# Mutating a helical minibinder against cytochrome c

The target is a cytochrome c, a member of a family of heme proteins known for electron transfer. The site is a largely helical surface where acidic side chains lie among polar and nonpolar ones.

Target sequence: MRILNRRFGLLMVAAFGCVFAGGCKPLPPSKPAALWSPEEARGAQVYQAYCAKCHYPTTTRGMKGPGLQAITKVKAMPSGAPPTDERLTATILRGRGMMPATQLTDDQLQDLLAYLHSL

Starting binder, 75 residues: PPLQLSAEDERRVKTFLLVYFVHKQTREAQGGPPSGAEQAEDAHFQRRFDRVERMAKRNPKVQAMLDKIQRFFQQ

Computed backbone of the complex, before any changes:
């Protein structure tokens, strides 16, 4: 009886610990560059030219603007708006607050959106 | 209608529609009459949009894409 109760007690404690430890949900890591599609690789260059001076790409850490880790996967952007391609495009092309408008070709925007979805 | 688009062509149509509606809203918010160069630019955008509208009549996926994007920009 004592050996059985002690073994079951240890298993129950270990199972409880595993269940409680699974409650945190960090943001997913960004796609590694080695796995980028050609569109994502071109988008990274567009990002470097127009976005990187204000935005860290692979963290949530702020700079002049917010970090963009998992920007297309969060429920809401810092503005409160959902991160749809429509809202991302409107923000990029028109600007918002201190974020200036950015002029991009159709191809550059397509590539940049693909890259943003990789973050 | 038998018009089918590759996934890449669908992305190009989507990207153009996004740019078109931002351009249209920006012009509408500008006020005042457009310059001659601006009128030519607007006509070029309109011709491309008219082609997409005709494509949408023959492709339900393009029509759904157009409706969704247009509704967003009309809010």
């Amino acid at each position: 009886m004592r050996i059985l109760n002690r073994r079951f007690g240890l298993l129950m404690v270990a199972a409880f610990g595993c269940v409680f430890a699974g409650g945190c949900k960090p943001l997913p890591p960004s796609k590694p560059a080695a796995l980028w599609s050609p569109e994502e690789a071109r988008g990274a260059q567009v990002y470097q030219a127009y976005c990187a001076k204000c935005h860290y790409p692979t963290t949530t850490r702020g700079m002049k603007g917010p970090g963009l880790q998992a920007i297309t996967k969060v429920k809401a952007m810092p503005s409160g708006a959902p991160p749809t391609d429509e809202r991302l495009t409107a923000t990029i092309l028109r600007g918002r607050g201190m974020m200036p408008a950015t002029q991009l070709t159709d191809d550059q925007l397509q590539d940049l959106l693909a890259y943003l979805h990789s973050l | 209608p038998p018009l089918q688009l590759s996934a890449e062509d669908e992305r190009r149509v989507k990207t153009f529609l996004l740019v078109y509606f931002v351009h249209k809203q920006t012009r509408e918010a500008q006020g005042g009459p457009p310059s001659g160069a601006e009128q030519a630019e607007d006509a070029h955008f309109q011709r491309r949009f008219d082609r997409v509208e005709r494509m949408a009549k023959r492709n339900p996926k393009v029509q759904a894409m157009l409706d969704k994007i247009q509704r967003f920009f009309q809010q």

All structures and effects on binding are computed estimates, and none has been tested experimentally. Each trial mutates the parent sequence, meaning the best design so far, and is compared with it.

## 1. p.Phe16Ala/p.Arg48Tyr

Phe16, in binder helix 1, grazes target Asp106, while Arg48, in helix 2, forms a salt bridge with it. For p.Phe16Ala/p.Arg48Tyr, predicted binding is lower.

Ala16 keeps the marginal contact, but Tyr48 finds no steady partner. The lost charge pair is a likely cause, though this trial cannot separate the mutations. Neither is kept.

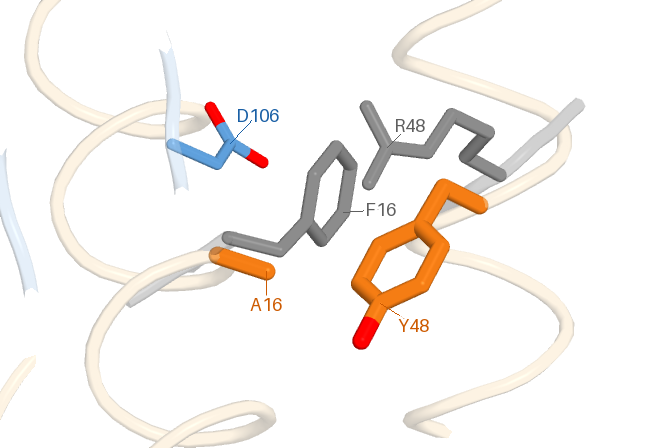
p.Phe16Ala/p.Arg48Tyr beside target Asp106, with old side chains in gray, new ones in orange and target residues in blue. The close-ups each come from a single predicted structure, whose polar contacts are dashed; a bond that most other predictions lack is treated as absent in the text.

## 2. p.Leu18Glu

Leu18, in binder helix 1, rests against target Asp85, Glu86 and Thr89. As a result of p.Leu18Glu, much of the predicted affinity is lost.

The binder can no longer be placed reliably on the target. A carboxylate here probably sacrifices nonpolar packing and repels the neighboring acids. Leucine stays.

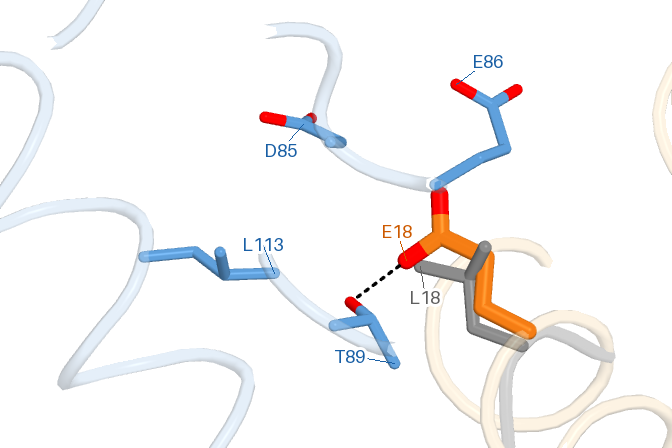
p.Leu18Glu with target Asp85, Glu86, Thr89 and Leu113.

## 3. p.Arg11Lys

Arg11, in binder helix 1, makes a salt bridge with target Glu39. In the model, p.Arg11Lys appears to improve binding.

Lys11 preserves the bridge, and binder Glu8 and Thr15 gain hydrogen bonds to target Gln110. The smaller cationic group may let this stretch of helix settle more favorably. Lys11 enters the parent sequence.

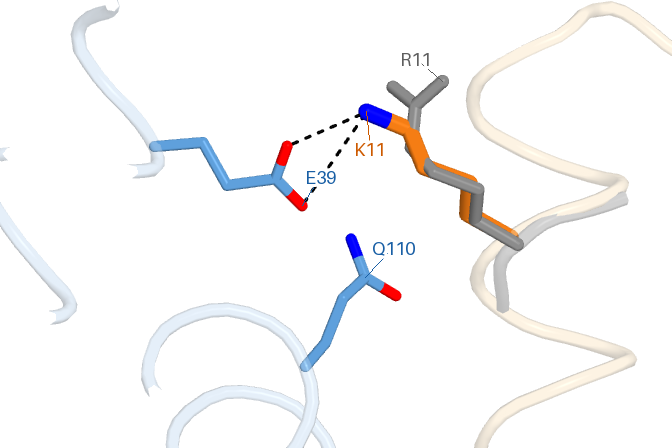
p.Arg11Lys with target Glu39 and Gln110.

## 4. p.Lys11Gly

Binder Lys11 now supplies the bridge to target Glu39. Were the binder to take on p.Lys11Gly, the expected result would be a large loss of binding.

Gly11 only brushes target Gln110. The bridge disappears, along with the hydrogen bonds from binder Glu8 and Thr15. Losing the charge probably matters, and glycine may also destabilize the helix. Lysine stays.

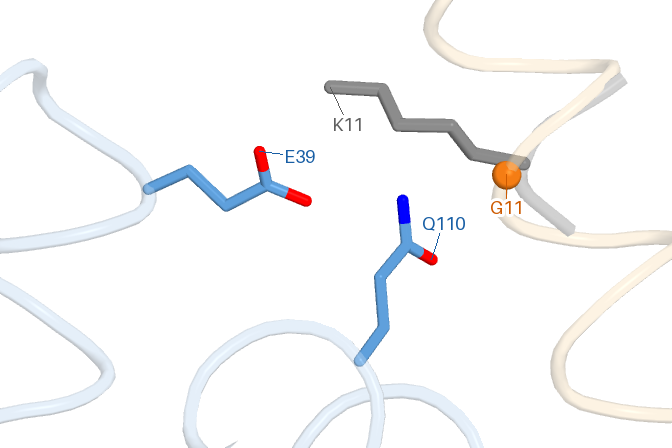
p.Lys11Gly with target Glu39 and Gln110.

## 5. p.Lys11Tyr/p.Leu18Ile

Binder Lys11 pairs with target Glu39, and binder Leu18 lies against Asp85, Glu86 and Thr89. The pair p.Lys11Tyr/p.Leu18Ile is annotated as strongly affinity-reducing in the prediction.

No dependable binding arrangement emerges. Tyrosine removes a charge and isoleucine moves a branch next to the backbone, so either or both could be responsible. Both are dropped.

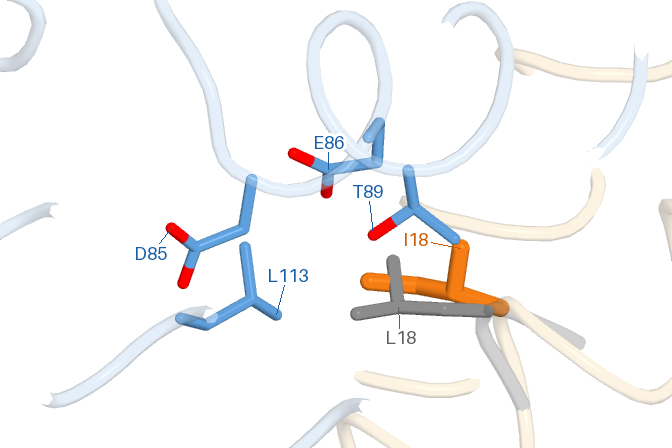
p.Leu18Ile with target Asp85, Glu86, Thr89 and Leu113.

## 6. p.Leu18Tyr

The change is p.Leu18Tyr alone, again at the binder's contact with target Asp85, Glu86 and Thr89. The binder's modeled hold on the target becomes far looser.

Its placement is too uncertain to assign contacts. The large, rigid ring may not fit a space that accommodates leucine. The parent sequence stands.

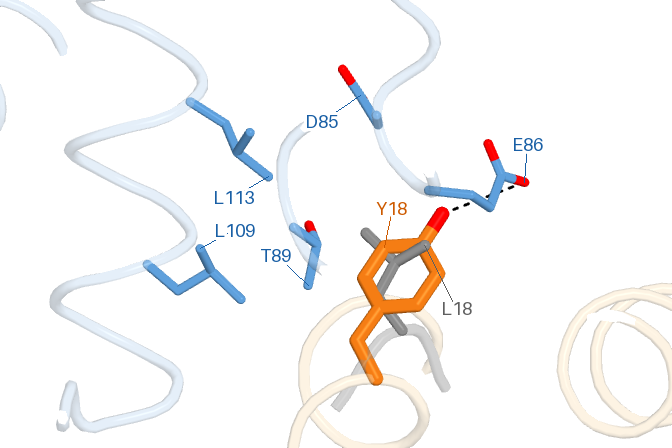
p.Leu18Tyr with target Asp85, Glu86, Thr89, Leu109 and Leu113.

## 7. p.Arg48Ile

Arg48 reaches from binder helix 2 to pair with target Asp106. For p.Arg48Ile, computed binding is lower.

Ile48 makes no lasting target contact, like Tyr48 in trial 1. With binder Phe16 unchanged this time, the result supports the inference that the salt bridge contributes. Arginine stays.

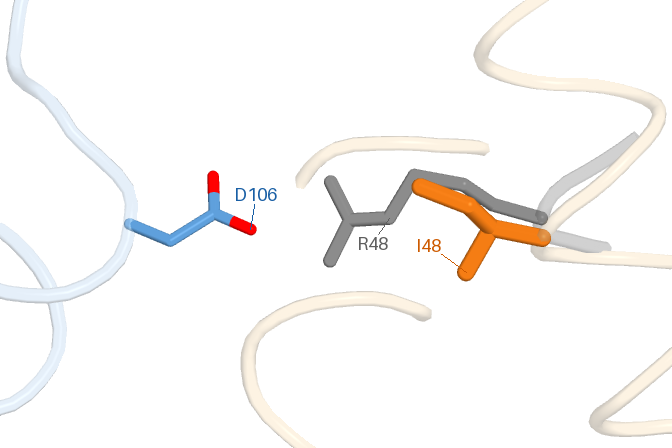
p.Arg48Ile with target Asp106.

## 8. p.Lys11Gln/p.Lys68Ile

Binder Lys11 bridges to target Glu39, while Lys68, in binder helix 3, skims target Glu86. As a result of p.Lys11Gln/p.Lys68Ile, predicted affinity falls steeply.

Gln11 leans on target Gln110 with no salt bridge, and Ile68 remains peripheral. Binder Glu8 and Thr15 lose their hydrogen bonds to Gln110, and binder Phe73 loses its packing against Glu86. The resemblance to trial 4 suggests that the charge at position 11 matters, although Ile68 may share responsibility. Neither is kept.

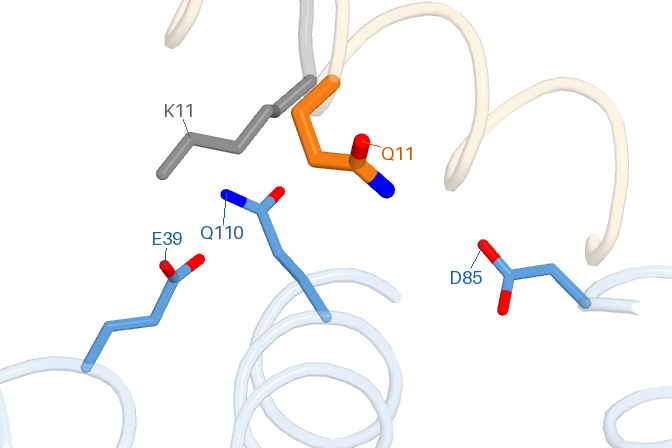
p.Lys11Gln with target Glu39, Asp85 and Gln110.

## 9. p.Glu8Leu/p.Phe16Val

In binder helix 1, Glu8 hydrogen-bonds to target Gln110 and Phe16 lightly contacts target Asp106. In the model, p.Glu8Leu/p.Phe16Val appears to impair binding severely.

Leu8 cannot make that side-chain hydrogen bond, and both new residues only graze the target. Binder Val19 gains packing against target Leu109, while target Asp106 gains packing from binder Arg48 and loses it from Thr15. The missing hydrogen bond or a shifted helix could explain the decline. Both mutations are dropped.

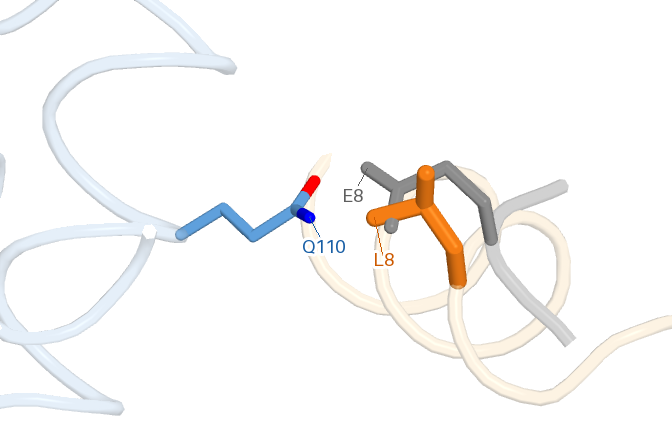
p.Glu8Leu with target Gln110.

## 10. p.Ile69Thr

Ile69, in binder helix 3, sits against target Glu86. Were the binder to take on p.Ile69Thr, essentially no change in binding would be expected.

Thr69 hardly reaches Glu86, and binder Lys14 loses its packing against target Asp85. Those packing contacts seem to contribute little. The parent sequence retains Ile69.

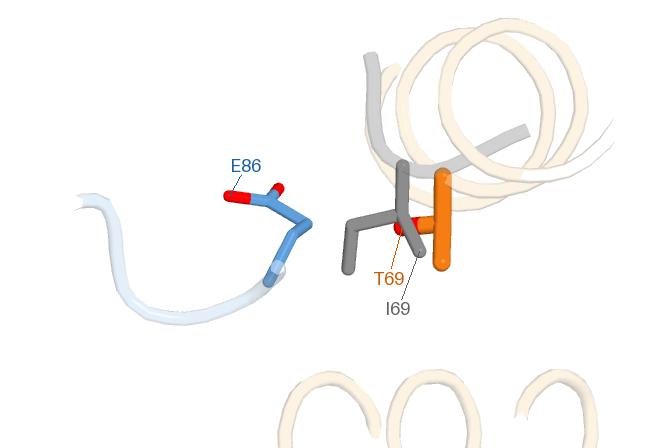
p.Ile69Thr with target Glu86.

## 11. p.Thr15Gln/p.Phe73Arg

Thr15, in binder helix 1, nestles among target Asp106, Leu109 and Gln110, hydrogen-bonding to the last. Phe73, in binder helix 3, contacts target Glu86. The computed annotation for p.Thr15Gln/p.Phe73Arg is strongly affinity-reducing.

The model yields no trustworthy placement. Glutamine may be too long for the space threonine occupies, but an effect of Arg73 cannot be excluded. Neither is kept.

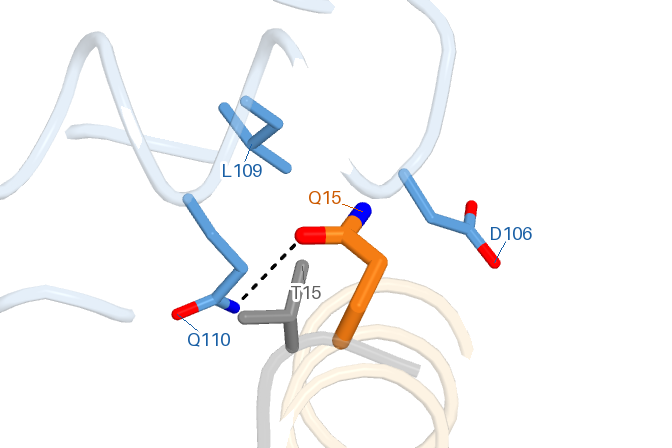
p.Thr15Gln with target Asp106, Leu109 and Gln110.

## 12. p.Phe73Asp

The change is p.Phe73Asp, replacing the binder ring that lies against target Glu86. The predicted hold is neither appreciably tighter nor looser.

Asp73 has no persistent target contact, so the ring seems dispensable. This points toward Gln15 as the problem in trial 11, although arginine and aspartate need not behave alike. Phe73 stays.

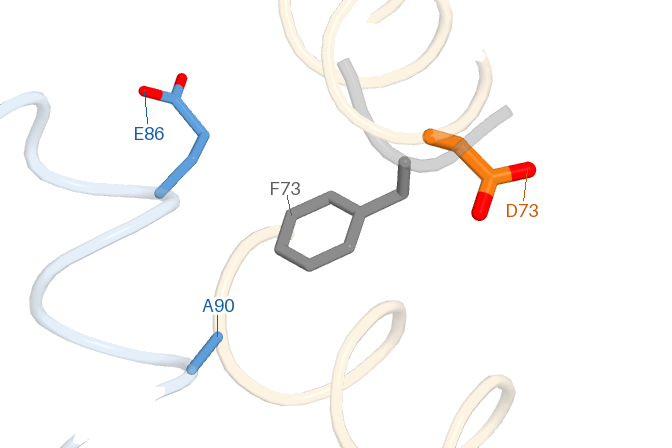
p.Phe73Asp with target Glu86 and Ala90.

## 13. p.Lys14Arg/p.Leu18Val

Lys14, in binder helix 1, lies along target Asp85 and forms a salt bridge with it. One turn on, binder Leu18 meets target Asp85, Glu86 and Thr89. For p.Lys14Arg/p.Leu18Val, predicted binding is far lower.

The binder's position on the target becomes uncertain. Valine may be too short to replace leucine, consistent with a need for a particular shape here, but Arg14 is not tested alone. The parent sequence stands.

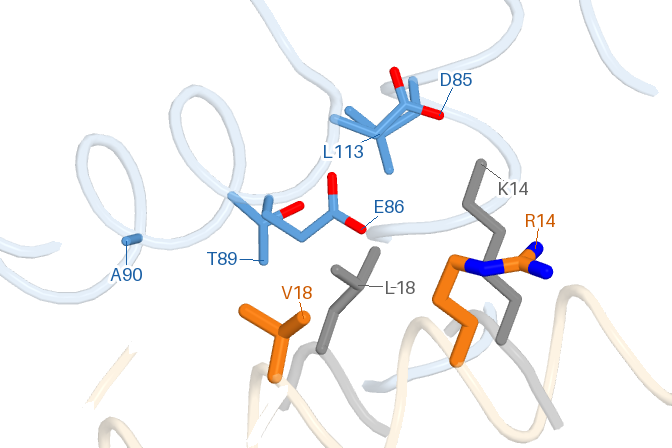
p.Lys14Arg/p.Leu18Val with target Asp85, Glu86, Thr89, Ala90 and Leu113.

## 14. p.Val19Ile/p.His44Asp

Val19, in binder helix 1, only just reaches target Leu93, Asp106 and Leu109. His44, in binder helix 2, has no stable target contact. As a result of p.Val19Ile/p.His44Asp, predicted affinity is gained.

Ile19 packs against Asp106 and Leu109, Asp44 remains unengaged, and binder Thr15 loses its hydrogen bond to target Gln110. Isoleucine's extra carbon plausibly fills a gap, though Asp44 could help indirectly. Both join the parent sequence.

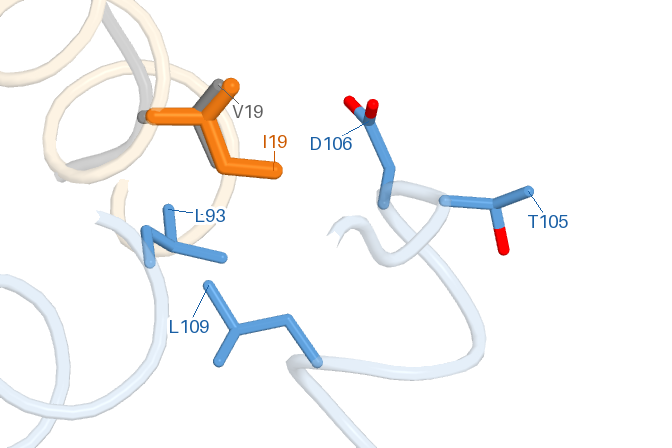
p.Val19Ile with target Leu93, Thr105, Asp106 and Leu109.

## 15. p.Arg12Lys

Arg12, in binder helix 1, forms a salt bridge with target Asp107. In the model, p.Arg12Lys appears to have little or no effect on binding.

Lys12 gives up the bridge and merely brushes target Gln110, suggesting that this charge pair adds little. Arg12 stays.

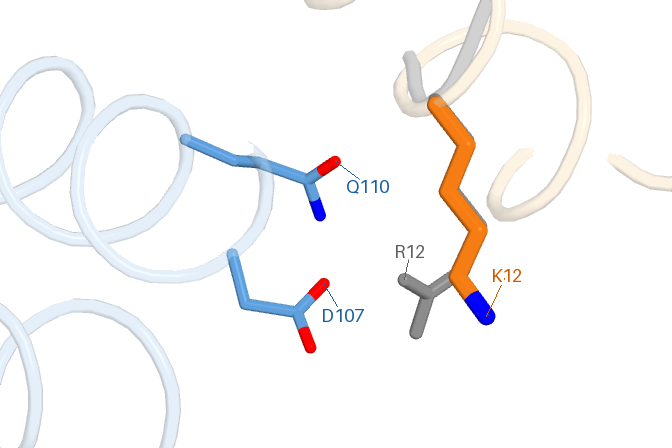
p.Arg12Lys with target Asp107 and Gln110.

## 16. p.Glu10Leu/p.Phe72Ser

Glu10, in binder helix 1, has no regular target partner, while Phe72, in helix 3, rests on target Glu86 and Arg87. Were the binder to take on p.Glu10Leu/p.Phe72Ser, the predicted result would be improved binding.

Leu10 also lacks a partner, and Ser72 keeps only the Glu86 contact. Binder Thr15 regains its hydrogen bond to target Gln110, and binder Val22 gains packing against target Thr89. Helix 1 may sit better, but contacts at the mutated positions do not explain why. Both mutations are kept.

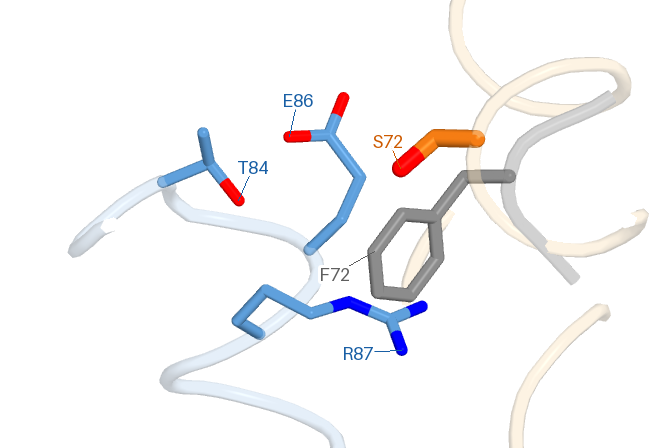
p.Phe72Ser with target Thr84, Glu86 and Arg87.

## The resulting design

The best design carries p.Glu10Leu/p.Arg11Lys/p.Val19Ile/p.His44Asp/p.Phe72Ser. It is predicted to bind far better than the starting binder, with a confidently modeled interface.

Final sequence: PPLQLSAEDLKRVKTFLLIYFVHKQTREAQGGPPSGAEQAEDADFQRRFDRVERMAKRNPKVQAMLDKIQRSFQQ

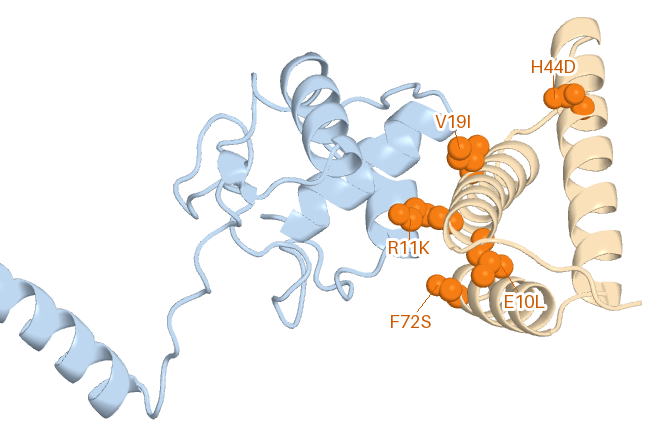
The whole final complex, with the target in pale blue, the binder in pale orange and side chains that differ from the start as orange spheres.

## What this target wants from a binder

The predictions favor an interface carried by binder helix 1, with closely fitted side chains at its center. These are leucine at 18 against target Asp85, Glu86 and Thr89, and probably threonine at 15 and isoleucine at 19 against target Asp106 and Leu109. Binder Val22 and Gln25 extend the contact to target Arg94, though neither is varied.

Around that center, the models favor positive charges facing target acids, especially lysine at 11 for Glu39 and arginine at 48 for Asp106. Binder Lys14, paired with target Asp85, and binder Glu8, hydrogen-bonded to target Gln110, also look worth keeping, though the evidence comes from double mutations. Binder positions 12, 69 and 73 tolerate the single substitutions tried, and position 72 need not be aromatic, at least alongside Leu10.

The predictions argue against uncharged residues at 11 or 48 and against acidic or aromatic ones at 18. Less certainly, they also disfavor beta-branched residues at 18 and a longer side chain at 15.